Biochemist: The target is a bacterial DUF5085 domain-containing protein, with this sequence: MIIEGQSIAYTNVVSKEYYFHYEDMEEAVEHFMSEIATANLTVKGPMFYALKNIPSDENMYVELFMPVNEDKILASETLQFRSYYYVDEMLMKRYKGDYEKLTEQVYGEMLQYMEDNNLNLASPIYHVFSGDESLQYVEVKIAVFNEE

The starting minibinder is: SRYERIIDQAAQHIVRFLSFAKKSGKPVTLEDIENFLGQNAILFAREIAALKEDPDLLRELLDAIIKKLGSSGSAIKRKAGEVLKILLRKAQQ

Predicted structure:
């Protein structure tokens, strides 16, 4: 079920851009978490990412994000810090299970919904990793606008 | 017009962002507003990226938004306009 009027809204967010072959996503995430640990930051979560290129590309251009407890960071050559990360007017679809198989289906459903409602894309495609140890799920969020 | 519609949309989005920021209790800066505009509209993202290298054009855009909010019948929108005025003044110091 696709839900309108959603947002991404976090304070104290660190991020880093990555470019990698899709099979290397786990390595990128591990590197990002290592950078956060080296910076002595306390994760608040959830982790999320913005996919900035066309989804069918074998190489992914991704920005990884992590909300943290700290209100600032020391100057960093590798991590970007924002006091606020806020994206408004989003569609959201939630899924759980096999991410590799379900992601393409979720994208297709959201694109069809946009076409049916005369909506245009206004952001990268975001994936928010939500839940806890007993129930984990992904929220796919995209900002949209009606051209008229 | 397209320009007026862009200003109206930006004004609505800024009000929602400032409401979130108020609930968080953290200070807001002009950089936060610029990041927000870049994150929330493809048109504003491109214009904001270009405007960072031309502060006169960025100021003109922000002044138009402030003027629109200040003339609104909504007290919430008028208050948002006052916040932006303060932030813009601080950035000029």
């Amino acid at each position: 079920m696709i839900i309108e009027g959603q947002s991404i809204a976090y304070t104290n967010v660190v991020s880093k851009e990555y470019y990698f072959h899709y099979e290397d996503m786990e390595e990128a995430v591990e590197h990002f978490m290592s950078e956060i640990a080296t910076a002595n930051l306390t994760v608040k979560g959830p982790m999320f990412y913005a996919l900035k290129n066309i989804p069918s590309d074998e190489n992914m251009y991704v920005e990884l994000f992590m909300p943290v407890n700290e209100d600032k960071i020391l100057a960093s050559e590798t991590l970007q810090f924002r006091s606020y990360y806020y994206v408004d007017e989003m569609l959201m679809k939630r899924y759980k299970g096999d991410y590799e198989k379900l992601t393409e289906q979720v994208y297709g459903e959201m694109l069809q919904y946009m076409e049916d409602n005369n909506l245009n894309l206004a952001s990268p495609i975001y994936h928010v990793f939500s839940g806890d140890e007993s129930l984990q799920y992904v929220e796919v969020k995209i900002a949209v606008f009606n051209e008229e | 017009s397209r320009y007026e519609r862009i200003i109206d949309q930006a004004a609505q989005h800024i009000v929602r962002f400032l409401s979130f920021a108020k609930k968080s209790g953290k200070p807001v800066t002009l950089e936060d507003i610029e990041n927000f505009l870049g994150q929330n509209a493809i048109l504003f993202a491109r214009e904001i990226a270009a405007l960072k290298e031309d502060p006169d054009l960025l100021r003109e855009l922000l002044d138009a938004i402030i003027k629109k909010l200040g003339s609104s019948g909504s007290a919430i929108k008028r208050k948002a306009g006052e916040v932006l005025k303060i932030l813009l003044r601080k950035a000029q110091q």

All structures and binding effects here are computed estimates, untested by experiment.

In which direction does the binder replacement S19T push binding?

Structural biologist: Nowhere; predicted binding stays put. Neither serine nor threonine at this helix 1 position keeps a contact with the target. The starting design remains our reference.

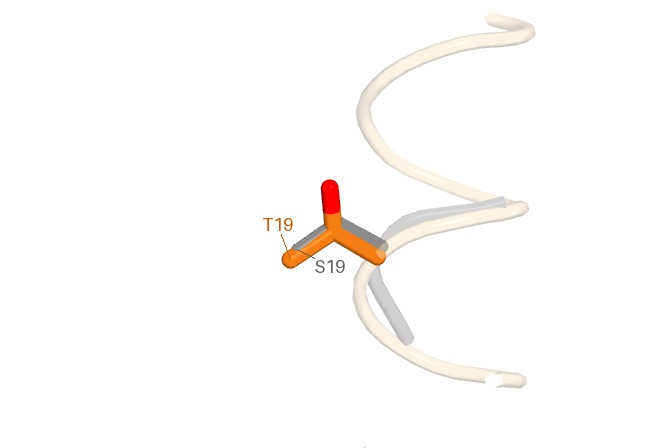
Binder replacement S19T, with the old side chain gray and the new one orange; target residues, otherwise blue, are too distant to appear. Throughout, dashed lines are the polar contacts of just the one model drawn; the discussion ignores those that don't recur across predictions.

Biochemist: How would R16Y with N40H change the interaction?

Structural biologist: It likely wouldn't, by the predictions, so neither is kept. In helix 1, Y16 trades arginine's salt bridges to target D88 and E89 for packing against target Y86. Binder loop residue N40 hydrogen-bonds to the backbone of target Y86 and D88. H40 loses the Y86 bond, but rests against target V87 and D88 and bonds to both the backbone and side chain of D88. Gains and losses may cancel.

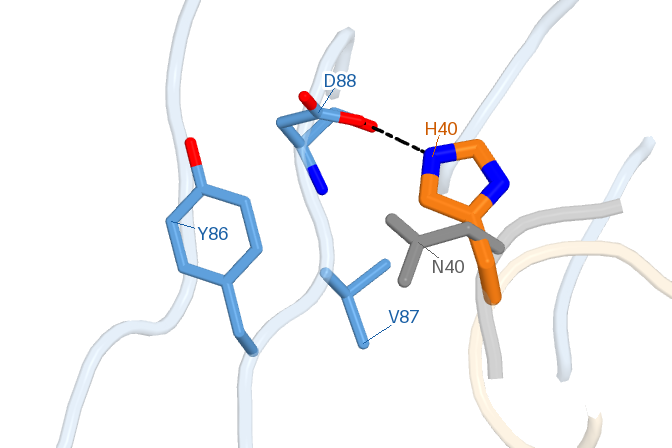
N40H beside target Y86, V87 and D88.

Biochemist: What is the net effect of H13Y?

Structural biologist: No net effect is predicted. Either ring on helix 1 lies against target E89, and an added contact between binder L43 and target F145 brings no evident benefit. H13 stays.

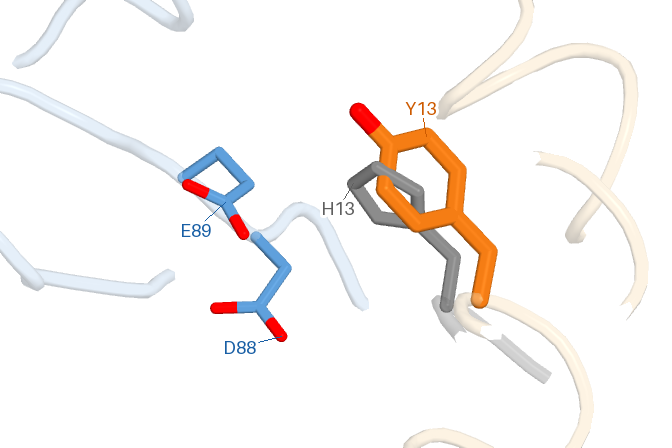
H13Y beside target D88 and E89.

Biochemist: Tell me whether K23E raises binding.

Structural biologist: It does in the model, and this variant becomes the reference. Neither residue at this helix 1 position steadily touches the target, so the contacts don't explain why reversing the charge helps.

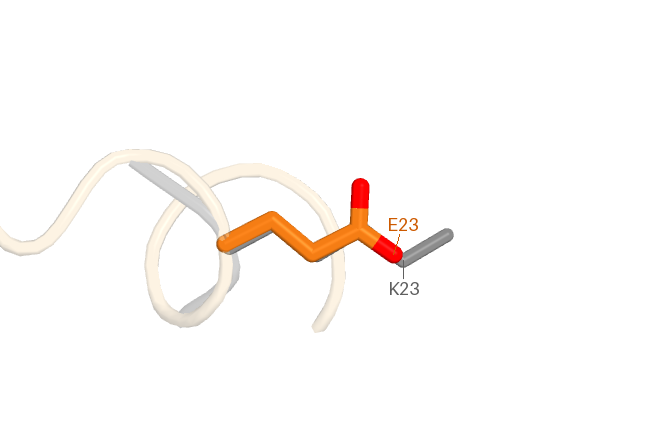
K23E, with no target residue close enough to show.

Biochemist: Does K26N improve binding?

Structural biologist: No, it makes predicted binding far worse. Binder loop residue K26 packs against target T11, N12, S83 and Y84, hydrogen-bonds to N12 and forms a salt bridge with D71. Asparagine retains only a backbone hydrogen bond with Y84, probably because it lacks lysine's reach and positive charge. K26 stays.

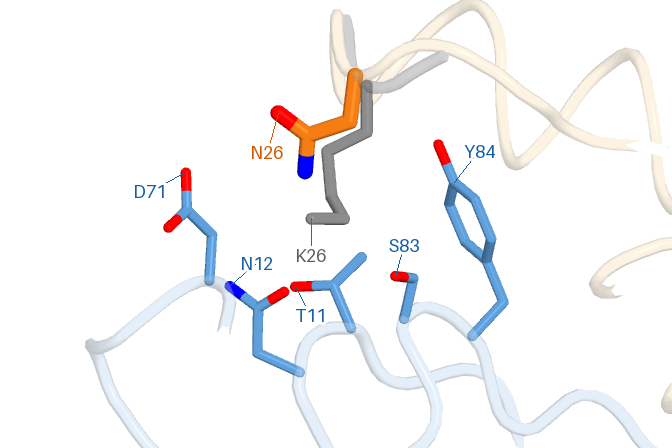
K26N with target T11, N12, D71, S83 and Y84.

Biochemist: With E23 in place, is the S19T variant going to bind worse?

Structural biologist: No, it is expected to bind about equally. Position 19 still has no lasting contact with the target, and serine is retained.

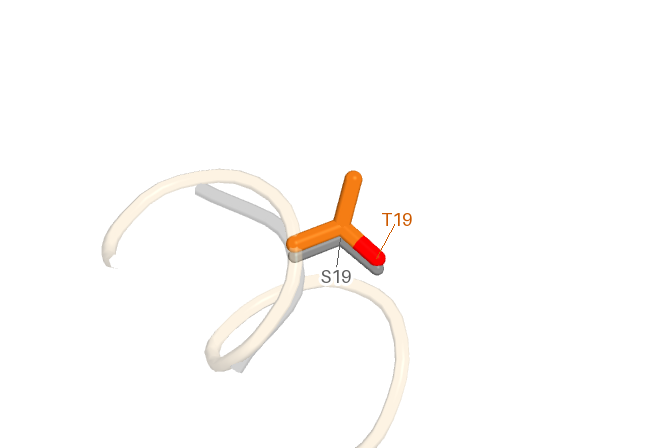
S19T, with no target residue near enough to draw.

Biochemist: Which way does R16F push binding?

Structural biologist: Downward, in the prediction. Phenylalanine only grazes target Y86 and D88, and the salt bridges to D88 and E89 disappear. That acidic patch seems to suit a positive side chain, and R16 stays.

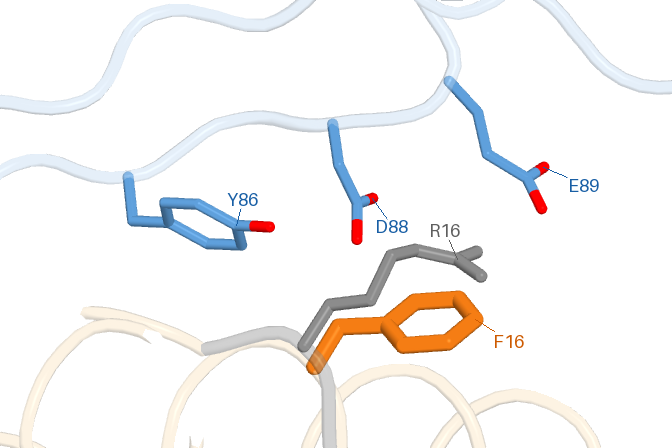
R16F beside target Y86, D88 and E89.

Biochemist: How would A21W with D32F change the interaction?

Structural biologist: They are predicted to weaken it greatly, and both are dropped. Binder A21 in helix 1 and D32 in helix 2 both sit against target Y84. Two bulky rings may crowd that tyrosine, but the variant cannot be placed reliably on the target, so its contacts are unknown. Neither replacement can be blamed alone.

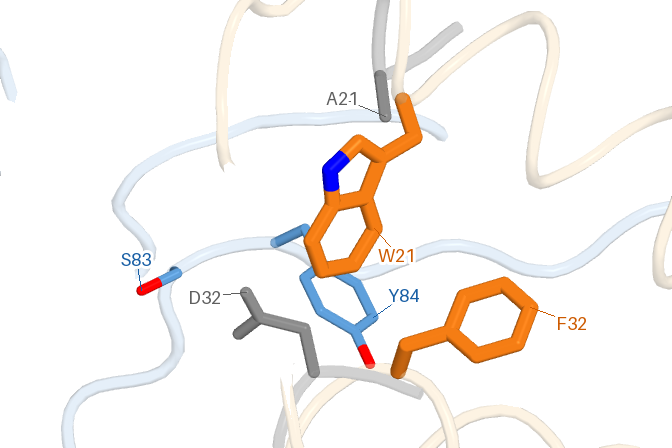
A21W and D32F with target S83 and Y84.

Biochemist: What is the net effect of giving the reference R16Y alone?

Structural biologist: A net loss in computed binding, so arginine stays. Tyrosine lies against target Y86 but, like phenylalanine, gives up both salt bridges. This suggests N40H compensates in the earlier pair, although that variant also lacks K23E.

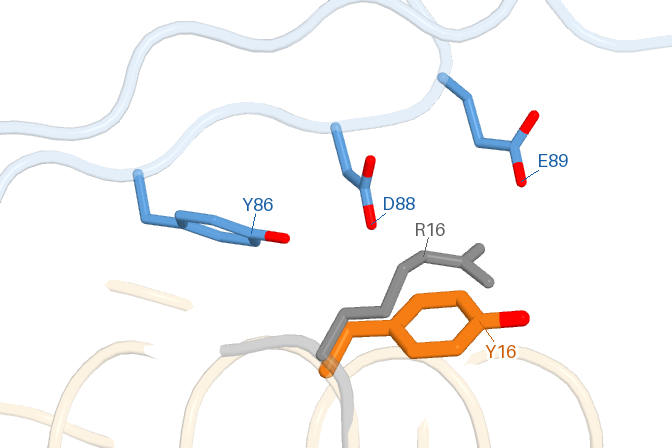
R16Y beside target Y86, D88 and E89.

Biochemist: Say whether I42M raises binding.

Structural biologist: It doesn't; modelled binding is flat. From helix 3, isoleucine touches target A122 and F145, while methionine touches A122 and S123. It looks like an even trade between hydrophobic side chains, and I42 remains.

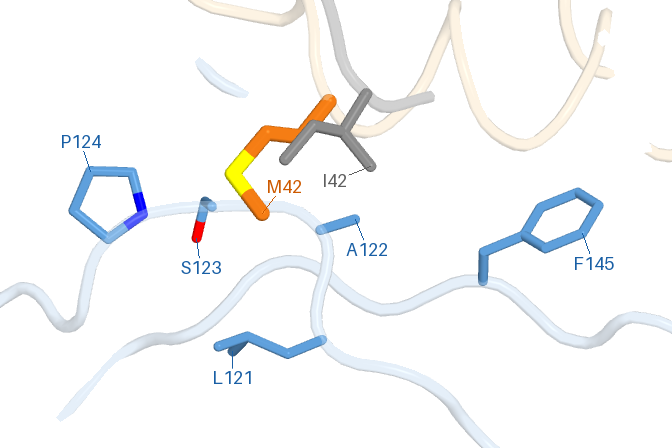
I42M with target L121, A122, S123, P124 and F145.

Biochemist: Does Q9N with K52R improve binding?

Structural biologist: Yes, by the predictions, and both enter the reference. Q9N shortens an amide side chain in helix 1, and K52R preserves a positive charge in helix 3. Neither position steadily engages the target before or after, so the gain is unexplained and can't be assigned to either one.

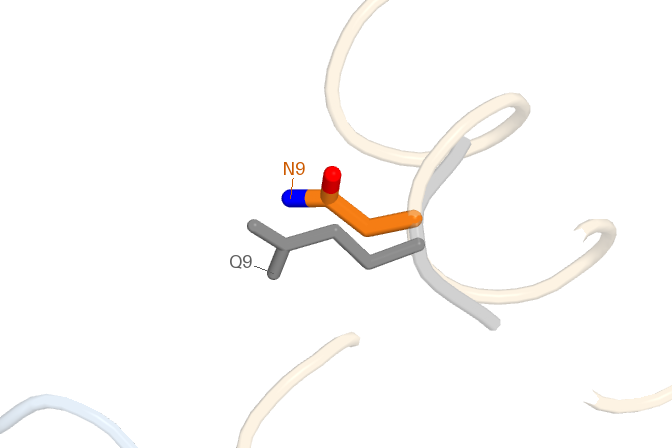
Q9N, with no target residue within drawing range.

Biochemist: Is the K26T variant going to bind worse?

Structural biologist: Yes, it is predicted to, so lysine stays. Threonine keeps the packing and backbone hydrogen bond with target Y84, and binder A21 adds a backbone bond to that residue. But the contacts with target T11, N12, D71 and S83 vanish. As with asparagine, a short neutral side chain apparently can't span this site.

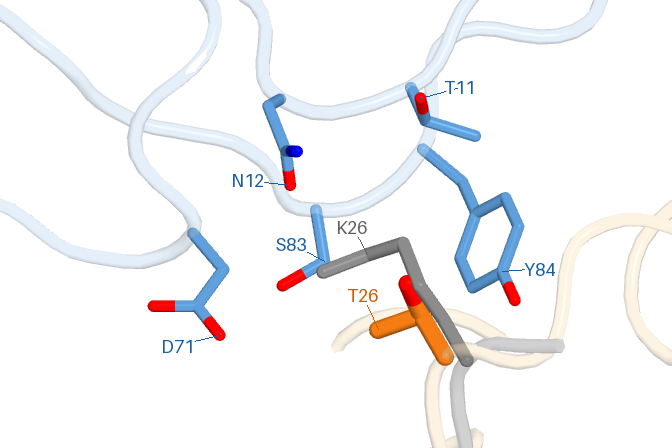
K26T with target T11, N12, D71, S83 and Y84.

Biochemist: In which direction does E47A push binding?

Structural biologist: Upward in the model, making this the new reference. Neither residue at this helix 3 position holds a target contact, but the interface shifts elsewhere. Binder Q12 gains a hydrogen bond to target E89, binder N35 meets target R82, and binder Q39 bonds to the backbone of target Y84. Meanwhile, binder H13 loses a hydrogen bond to target D88, and binder K26 and L43 stop packing against target Y84 and E89, respectively. The benefit may be indirect.

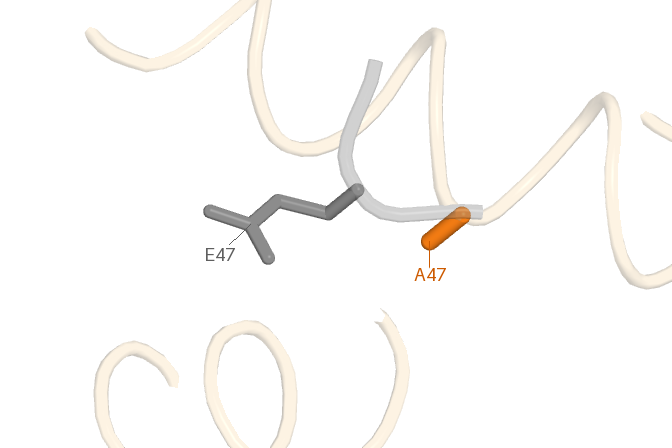
E47A, with the old binder laid onto the new pose and no target residue close enough to show.

Biochemist: How would H13M change the interaction?

Structural biologist: No real change is expected. Methionine lies against target D88 and E89 just as histidine does. Binder K26 and L43 pick up packing, while Q12 loses its hydrogen bond to target E89. Histidine is retained.

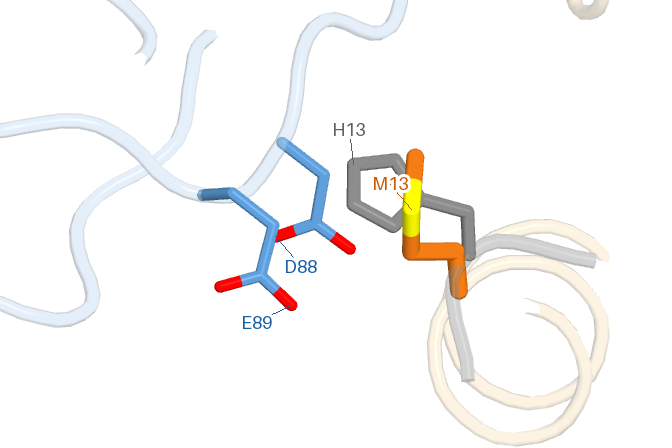
H13M beside target D88 and E89.

Biochemist: What is the net effect of D56E?

Structural biologist: None is predicted, so D56 stays. The replacement lengthens an acidic side chain in helix 4, and neither version makes a persistent target contact.

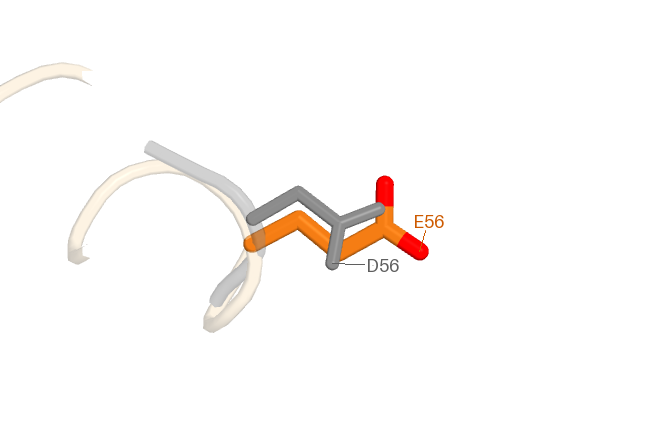
D56E, with no target residue near enough to appear.

Biochemist: Which design comes out best overall?

Structural biologist: The one carrying Q9N, K23E, E47A and K52R, which is predicted to bind far better than the start: SRYERIIDNAAQHIVRFLSFAKESGKPVTLEDIENFLGQNAILFARAIAALREDPDLLRELLDAIIKKLGSSGSAIKRKAGEVLKILLRKAQQ

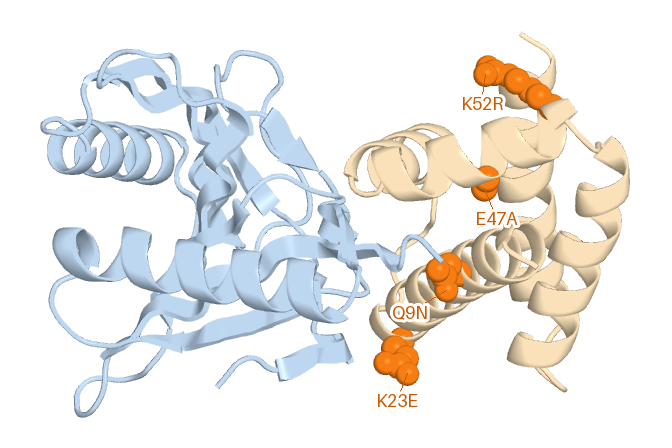
The final complex, with the target pale blue, the binder pale orange and the side chains from Q9N, K23E, E47A and K52R as orange spheres.

Biochemist: What does this target want from a binder?

Structural biologist: The predictions favor covering target Y84 and Y86 with aromatic side chains, here binder F17, F20 and F36, while the amides of binder Q39 and N40 bond to the target backbone at Y84, Y86 and D88. Most of that rests on modelled contacts alone.

The replacements argue most clearly for two long, positive binder side chains: R16 by target D88, and K26 reaching target D71 and N12. Binder position 13 accepts histidine, tyrosine or methionine, and position 42 accepts isoleucine or methionine.

The predictions disfavor an aromatic replacement on its own at binder position 16, short neutral residues at 26, and bulky rings at 21 and 32 together. They favor preserving the contacting residues while varying positions outside the interface, where all the computed gains arise.